Side-chain swaps in an antibody Fv against a HicA family toxin

The target, a bacterial addiction module toxin of the HicA family: MHKLKPLKPEKIVGALKKLGFTLVRQSGSHAVYRHSDGRWTTVSIHKGKDVSKGVLRKILKDVGLNMEGFKKYL

The starting Fv: VH: EVQLVESGGGLVQPGGSLRLSCAASGFTISDYEMHWVRQAPGKGLEWVASITPEEGITSYADSVKGRFTISADTSKNTAYLQMNSLRAEDTAVYYCARGGERGVPKAGGFAYWGQGTLVTVSS VL: DIQMTQSPSSLSASVGDRVTITCRASQSISNFLAWYQQKPGKAPKLLIYSASSLQSGVPSRFSGSRSGTDFTLTISSLQPEDFATYYCQQNKREPLTFGQGTKVEIK

A model of the two together, with the target as the first chain:
Amino acid sequence: MHKLKPLKPEKIVGALKKLGFTLVRQSGSHAVYRHSDGRWTTVSIHKGKDVSKGVLRKILKDVGLNMEGFKKYL
Amino acid sequence: EVQLVESGGGLVQPGGSLRLSCAASGFTISDYEMHWVRQAPGKGLEWVASITPEEGITSYADSVKGRFTISADTSKNTAYLQMNSLRAEDTAVYYCARGGERGVPKAGGFAYWGQGTLVTVSS
Amino acid sequence: DIQMTQSPSSLSASVGDRVTITCRASQSISNFLAWYQQKPGKAPKLLIYSASSLQSGVPSRFSGSRSGTDFTLTISSLQPEDFATYYCQQNKREPLTFGQGTKVEIK
């Protein structure tokens, strides 16, 4: 199992945009991103704070990639 | 077996408040978007509100913004619609519906609906 | 907002007839279109999702198709249980919007 590295929300959002996800809803620090194929995921946007390993793992599952594949979009 | 059961409908005067519940079973609501859809007597369907239950990320139709609040309690596997400042035009059967599963590439509709609960706003 | 224009508003048909119902989206919605059947006093039932995919448990006489922003629900051979009101719904962008409905009545 690959070791998950901490990532800033900005890096994750950048990767999501490259993967074809767009912001469709935001409430406070949480945002919903949706792909044209119907997939959706959420990101916690706390300025200056890393996204937790648990949140990152959920995002990876939602986009259908492992960390190695996701890194290509960082 | 997936089920959605609405409750909390009734007769209320204009300006009044009512809280609807949507109890879900057979699935975990935190994995799905949840929706409220209403239908006025003899009329078509109107989307009202949506929520991502785990994060509490909400969206509303313009006709209800500022008056209605959608919420969820994942520990009870239940979604809610708090309706304040009710008007005669809010009279409808209110359905809850299960939306898309997160991370699933399915541009789908609502496969599961509750039976509906009637809200009547009248003097 | 995306408007869904559904036609006809009603139709009369006999058992065995081929029935078509159309929806037009006011802008591109890709394949984010669902069709529902609703009988009096009941919740809507999903028939078609993703414009053309048949929902599990729905008879194969129902089909959906897309040409650009025009969408069609077809019932190839109408059965007695198909007399109902039908709605299309776009689910590409909030606010999610439904067509006005088509009532299918027995002739």

The site centers on the toxin's strands around R25, V32, R34 and W40, and extends to the S36/D37 loop and a helix carrying K58 and D62. Antibody residues are marked VH or VL and numbered sequentially along each chain; unmarked residues belong to the toxin. All structures and binding outcomes here come from modeling, not measurement. Each mutant is compared with the reference, meaning the best design so far.

The first swap is VL N91Y in CDR-L3, where the asparagine has no steady contact with the toxin. Predicted affinity is much higher, and this becomes the reference. The tyrosine packs against S36 and hydrogen bonds to its backbone, with a backbone hydrogen bond to R34 as well. Elsewhere, VH S50 picks up a hydrogen bond to R25. The ring probably fills space that asparagine leaves open while still offering a polar group to the loop.

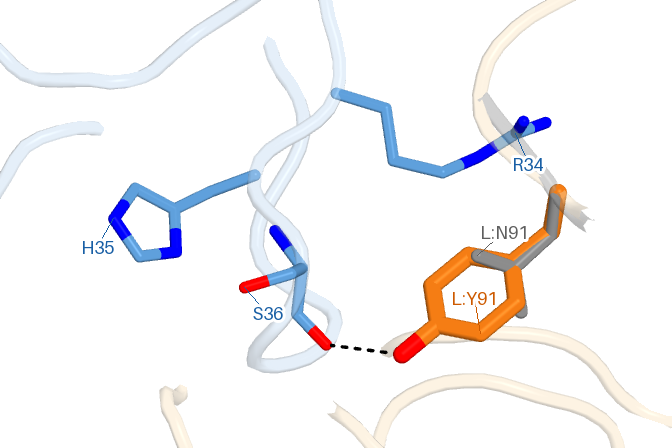
VL N91Y overlaid by R34, H35 and S36, with the old side chain gray, the new one orange and toxin residues blue. The close-ups each come from a single predicted structure, whose polar contacts are dashed; only those that persist from model to model count as bonds in the text.

Next comes VH Y32I/G100K. The CDR-H1 tyrosine only grazes W40, while the CDR-H3 glycine makes a backbone hydrogen bond to it. This mutant is predicted to bind far more weakly. Both new residues merely brush W40, that hydrogen bond is gone, and VL contacts with V24 and S36 are lost. A lysine may not fit where glycine lies against the strand, though the swaps cannot be separated here.

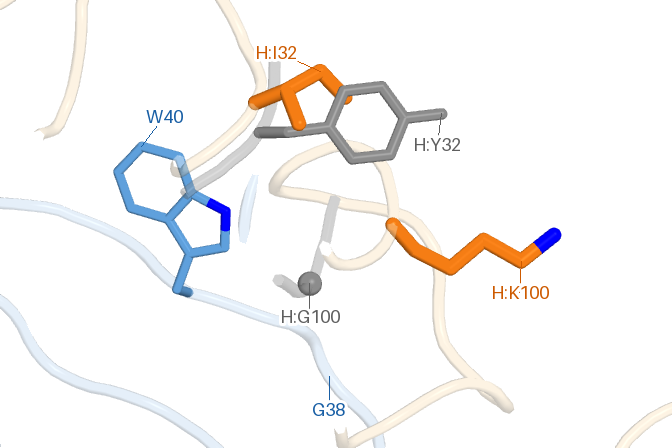
VH Y32I/G100K with G38 and W40.

VH I57Q/VL Y49V changes a CDR-H2 isoleucine that rests on R25, H30, V32 and T42, plus a framework tyrosine at the fringe of S36 and D37. The pair is computed to be strongly unfavorable. The model yields no reliable pose, so there are no new contacts to read. Putting a polar amide on the patch around V32 is a plausible cause, but the VL swap may contribute.

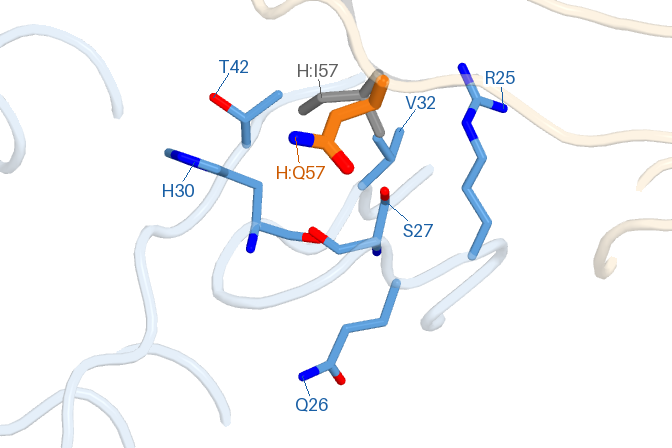
VH I57Q superposed near R25, Q26, S27, H30, V32 and T42.

In VH T58L, the CDR-H2 threonine being replaced is only marginally in touch with R25 and S27. Predicted affinity is essentially unchanged, and the reference stays. Leucine just skims R25, so the extra hydrophobic bulk seems to have little to work with.

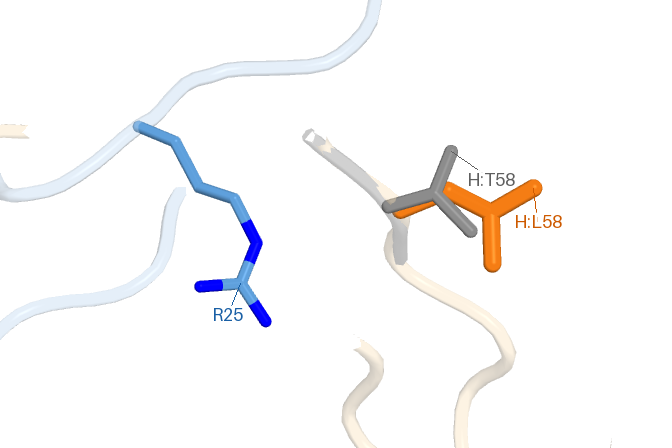
VH T58L beside R25.

VH I57T/VL K92H replaces the isoleucine on the V32 patch together with a CDR-L3 lysine that leans on T22. The combination is predicted to destabilize the complex. Histidine still sits on T22, whereas threonine trades the isoleucine's packing for a hydrogen bond to R25, and VH S50 loses its own bond to that arginine. Both mutants with a polar residue at VH 57 suggest that nonpolar coverage matters, although each carries a second swap.

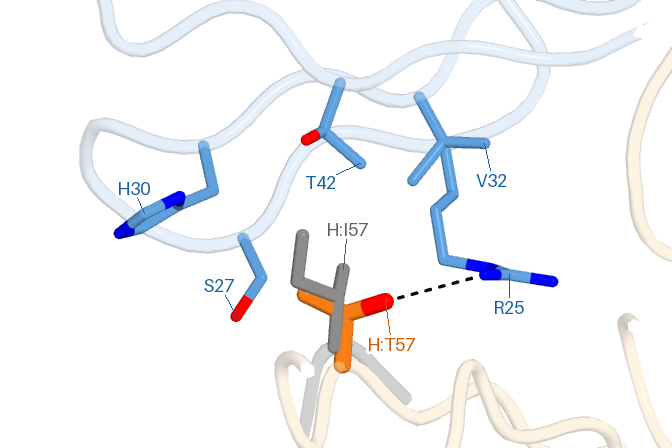
VH I57T with R25, S27, H30, V32 and T42.

Then there is VH R102T/VL R93I. The CDR-H3 arginine lies against W40, K58 and D62 and forms a salt bridge with D62, despite the nearby positive charge of K58. The VL arginine hardly reaches L23 and V24. Predicted affinity is far lower, and no dependable pose emerges. Threonine is probably too short to span W40 and D62, but its effect is not isolated.

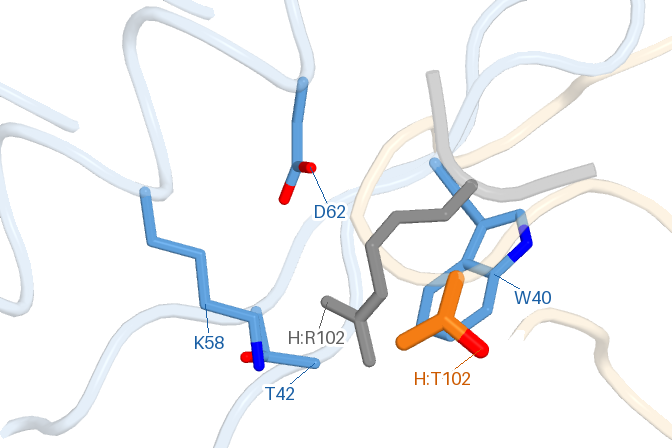
VH R102T superposed near W40, T42, K58 and D62.

VH G100S adds a small side chain to the glycine whose backbone bonds to W40. On its own, this is predicted to destabilize the complex severely, and the model cannot place the Fv with confidence. The likely explanation is that there is little room here, or that the loop needs a backbone shape favored by glycine. Either would also fit the earlier lysine mutant.

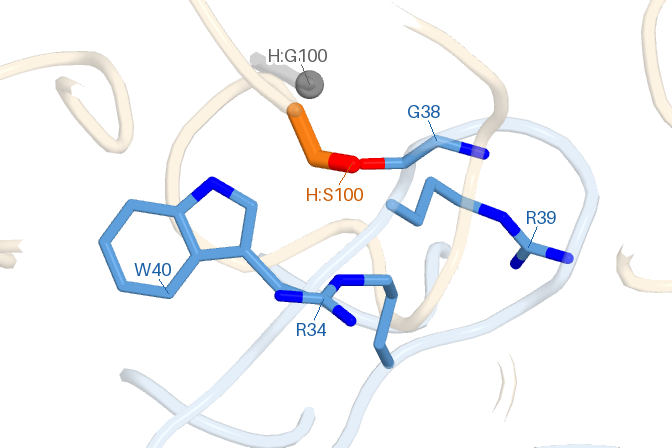
VH G100S superposed near R34, G38, R39 and W40.

One position along, VH E101R reverses the charge of a residue that has only glancing contact with G38, R39 and W40. The mutant is predicted to bind more tightly and takes over as the reference. New backbone-to-backbone hydrogen bonds join VH R101 to G38 and VH G103 to D62, while the bonds from VH S50 to R25 and from VL E94 to the V24 backbone drop out. No new salt bridge appears, so the gain may come from how CDR-H3 settles against the toxin.

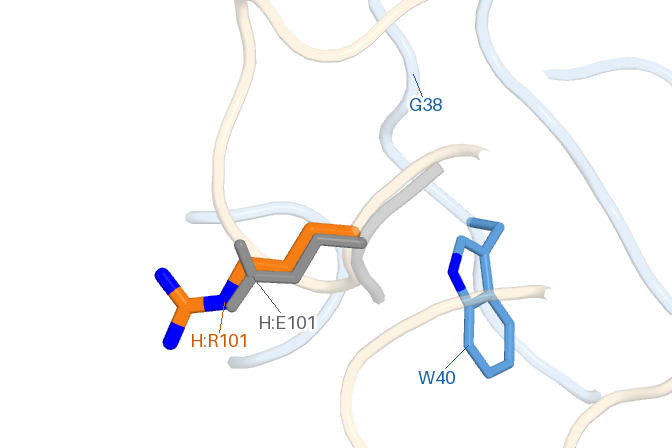
VH E101R with G38 and W40.

VL Y91Q replaces the tyrosine that packs on S36 and bonds to both S36 and R34. Here predicted affinity is lower. Glutamine keeps the backbone hydrogen bond to R34 but loses both interactions with S36. With asparagine also falling short, the tyrosine's advantage appears to lie in how it engages S36, which neither amide reproduces.

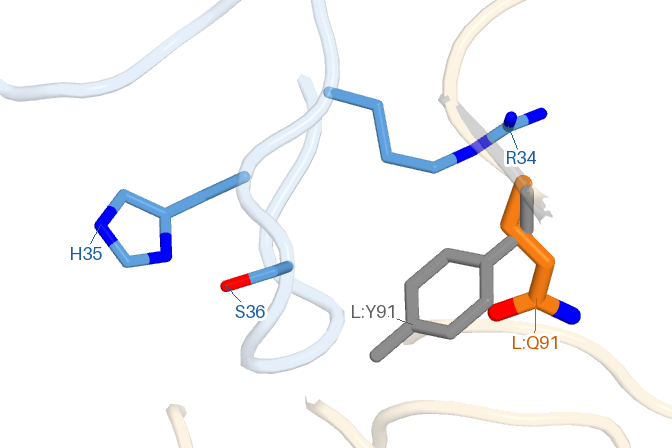
VL Y91Q with R34, H35 and S36.

VH Y32W enlarges the aromatic residue at the edge of W40. The change is computed to be neutral and is not kept. Tryptophan makes no more contact than tyrosine does, which suggests a peripheral position.

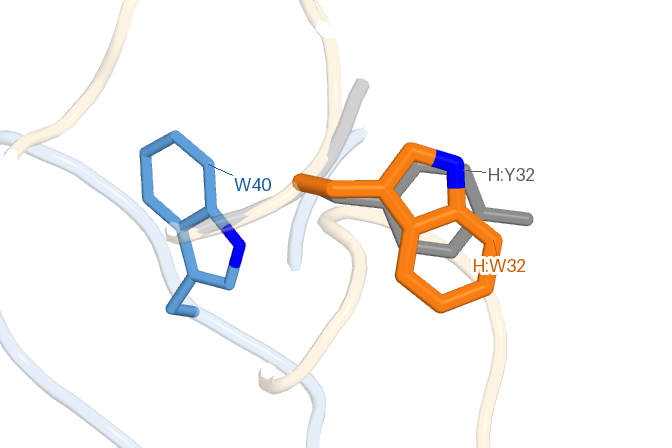
VH Y32W beside W40.

In VH A107F/VL E94D, the CDR-H3 alanine bonds to D37 backbone to backbone, and the CDR-L3 glutamate packs on V24 and R25 and forms a salt bridge with R25. Together the swaps are predicted to stabilize the complex, and both go into the reference. Aspartate keeps the salt bridge and restores the backbone bond to V24, while VL R93 now packs on V24. Phenylalanine shows only the backbone bond alanine already had. The shorter acid may draw CDR-L3 closer to the strand, but neither swap is tested alone.

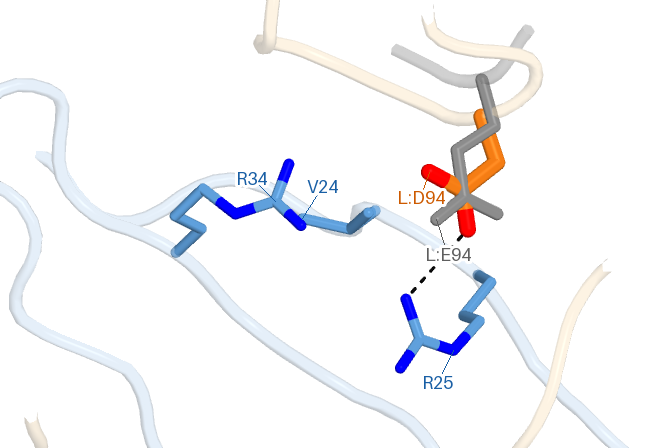
VL E94D with V24, R25 and R34.

VH G100Y/R102M changes both the glycine bonded to W40 and the arginine that covers W40 and pairs with D62. The computed effect is very unfavorable. Tyrosine retains the backbone bond and packs on R34, G38 and W40. Methionine still touches W40 and D62 but cannot form a salt bridge, and VH T52 comes off V32. The added packing evidently does not compensate. Given the serine result, losing glycine could be enough to explain this, though the missing charge may add to it.

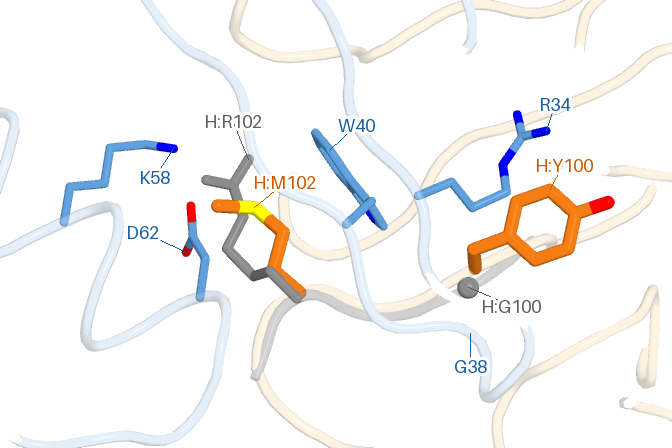
VH G100Y/R102M with R34, G38, W40, K58 and D62.

VL F32Y adds a hydroxyl to the CDR-L1 ring that lies across T22, R34, H35 and S36. Predicted affinity holds level, so phenylalanine stays. Tyrosine preserves that packing and hydrogen bonds to the backbones of G20 and R34. VL N31 and VL S50 also gain bonds to S36, while VL S50 and VL R93 lose packing. New hydrogen bonds often just replace ones made with water, which may be why these bring no net gain.

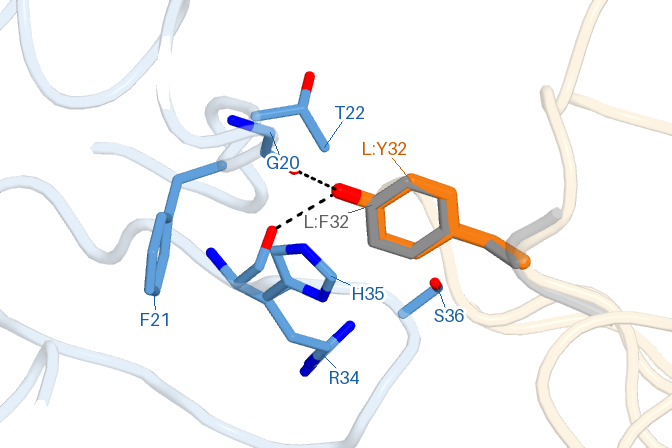
VL F32Y with G20, F21, T22, R34, H35 and S36.

VL K92S shortens the lysine resting on T22. This mutant is predicted to bind about as tightly as the reference, which is retained. Serine barely meets T22, L23 and V24, so the lysine's packing probably contributes little.

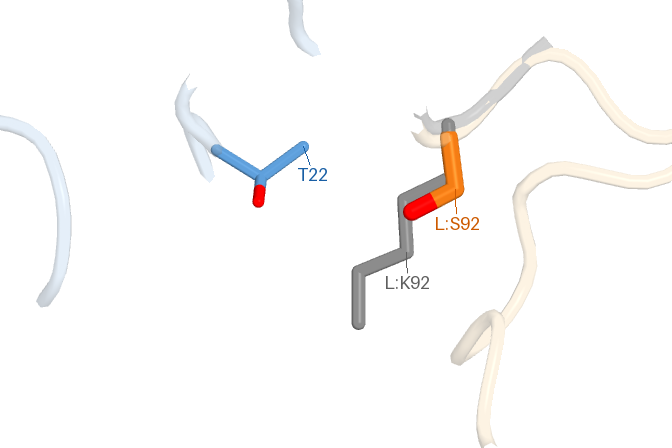
VL K92S beside T22.

With VL Y49K, the framework tyrosine skirting S36 and D37 becomes a positive residue. There is no appreciable change in predicted affinity, and the swap is not adopted. Lysine finds no steady partner, even with D37 nearby, and contacts around S36 and V24 merely rearrange. This tolerance points toward VH I57Q as the problem in the earlier pair, although valine is never tried alone here.

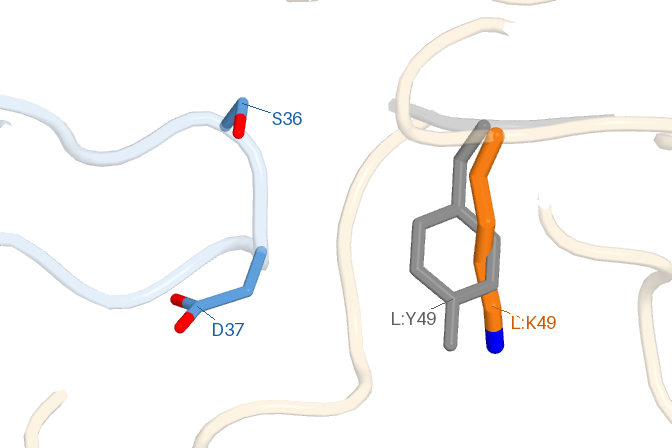
VL Y49K with S36 and D37.

VH R102K keeps the positive charge on the residue that packs on W40 and forms a salt bridge with D62. It is computed to make little difference, and arginine remains. Lysine still packs on W40 and D62, but the salt bridge is absent, as is the one between VH E55 and K58. The D62 bridge therefore looks dispensable. A long, positive side chain may be enough, which would fit the threonine and methionine mutants too.

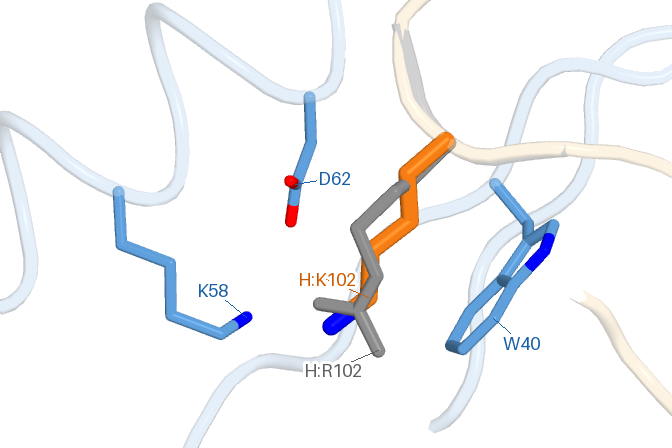
VH R102K with W40, K58 and D62.

VH G103S alters the CDR-H3 glycine that bonds to D62 backbone to backbone. Predicted affinity comes out about the same, leaving the reference in place. Serine keeps that bond and adds one to the backbone of K61. Unlike VH 100, this position seems to have room for a small side chain.

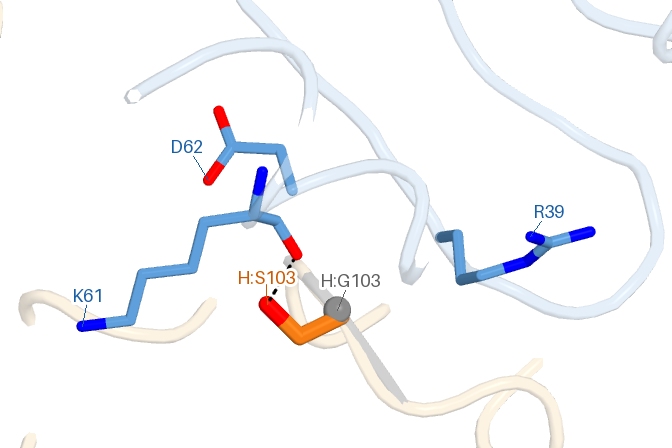
VH G103S with R39, K61 and D62.

The best design overall carries VH E101R/A107F and VL N91Y/E94D. It has a confidently modeled interface and is predicted to bind far more tightly than the starting Fv.

Its sequence is: VH: EVQLVESGGGLVQPGGSLRLSCAASGFTISDYEMHWVRQAPGKGLEWVASITPEEGITSYADSVKGRFTISADTSKNTAYLQMNSLRAEDTAVYYCARGGRRGVPKFGGFAYWGQGTLVTVSS VL: DIQMTQSPSSLSASVGDRVTITCRASQSISNFLAWYQQKPGKAPKLLIYSASSLQSGVPSRFSGSRSGTDFTLTISSLQPEDFATYYCQQYKRDPLTFGQGTKVEIK

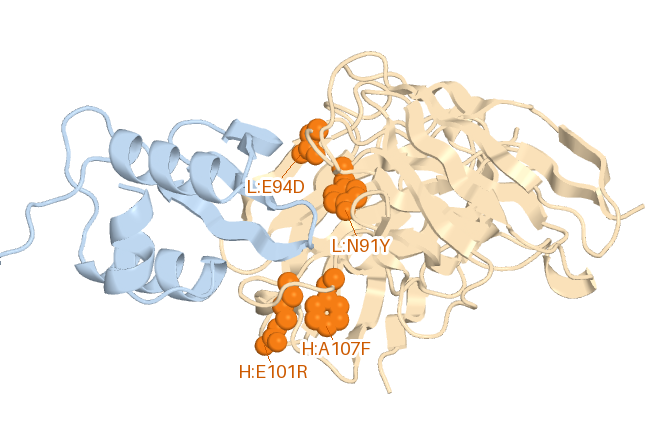
The final complex, with the toxin pale blue, the Fv pale orange and the changed side chains as orange spheres.

For this target, the predictions favor a binder that follows the exposed backbone closely, with CDR-H3 bonding to D37, G38, W40 and D62. The clearest preferences are glycine at VH 100, tyrosine at VL 91 to engage S36, and arginine over glutamate at VH 101. Paired swaps suggest a hydrophobic residue at VH 57 over V32 and a long, positive one at VH 102 across W40 and D62. Acids at VH 33 and VL 94 meet the toxin's R25, with VH 33 also reaching R34, although removing those charges is untested. VL D94 and VH F107 are supported only as a pair, and either phenylalanine or tyrosine serves at VL 32.

The predictions argue against any side chain tried at VH 100 and against amides at VL 91, and less certainly against polar residues at VH 57 or uncharged ones at VH 102. Extra bulk or charge at fringe positions such as VH 32, VH 58 and VL 49 brings no predicted gain, and an additional hydrogen bond does not by itself raise predicted affinity.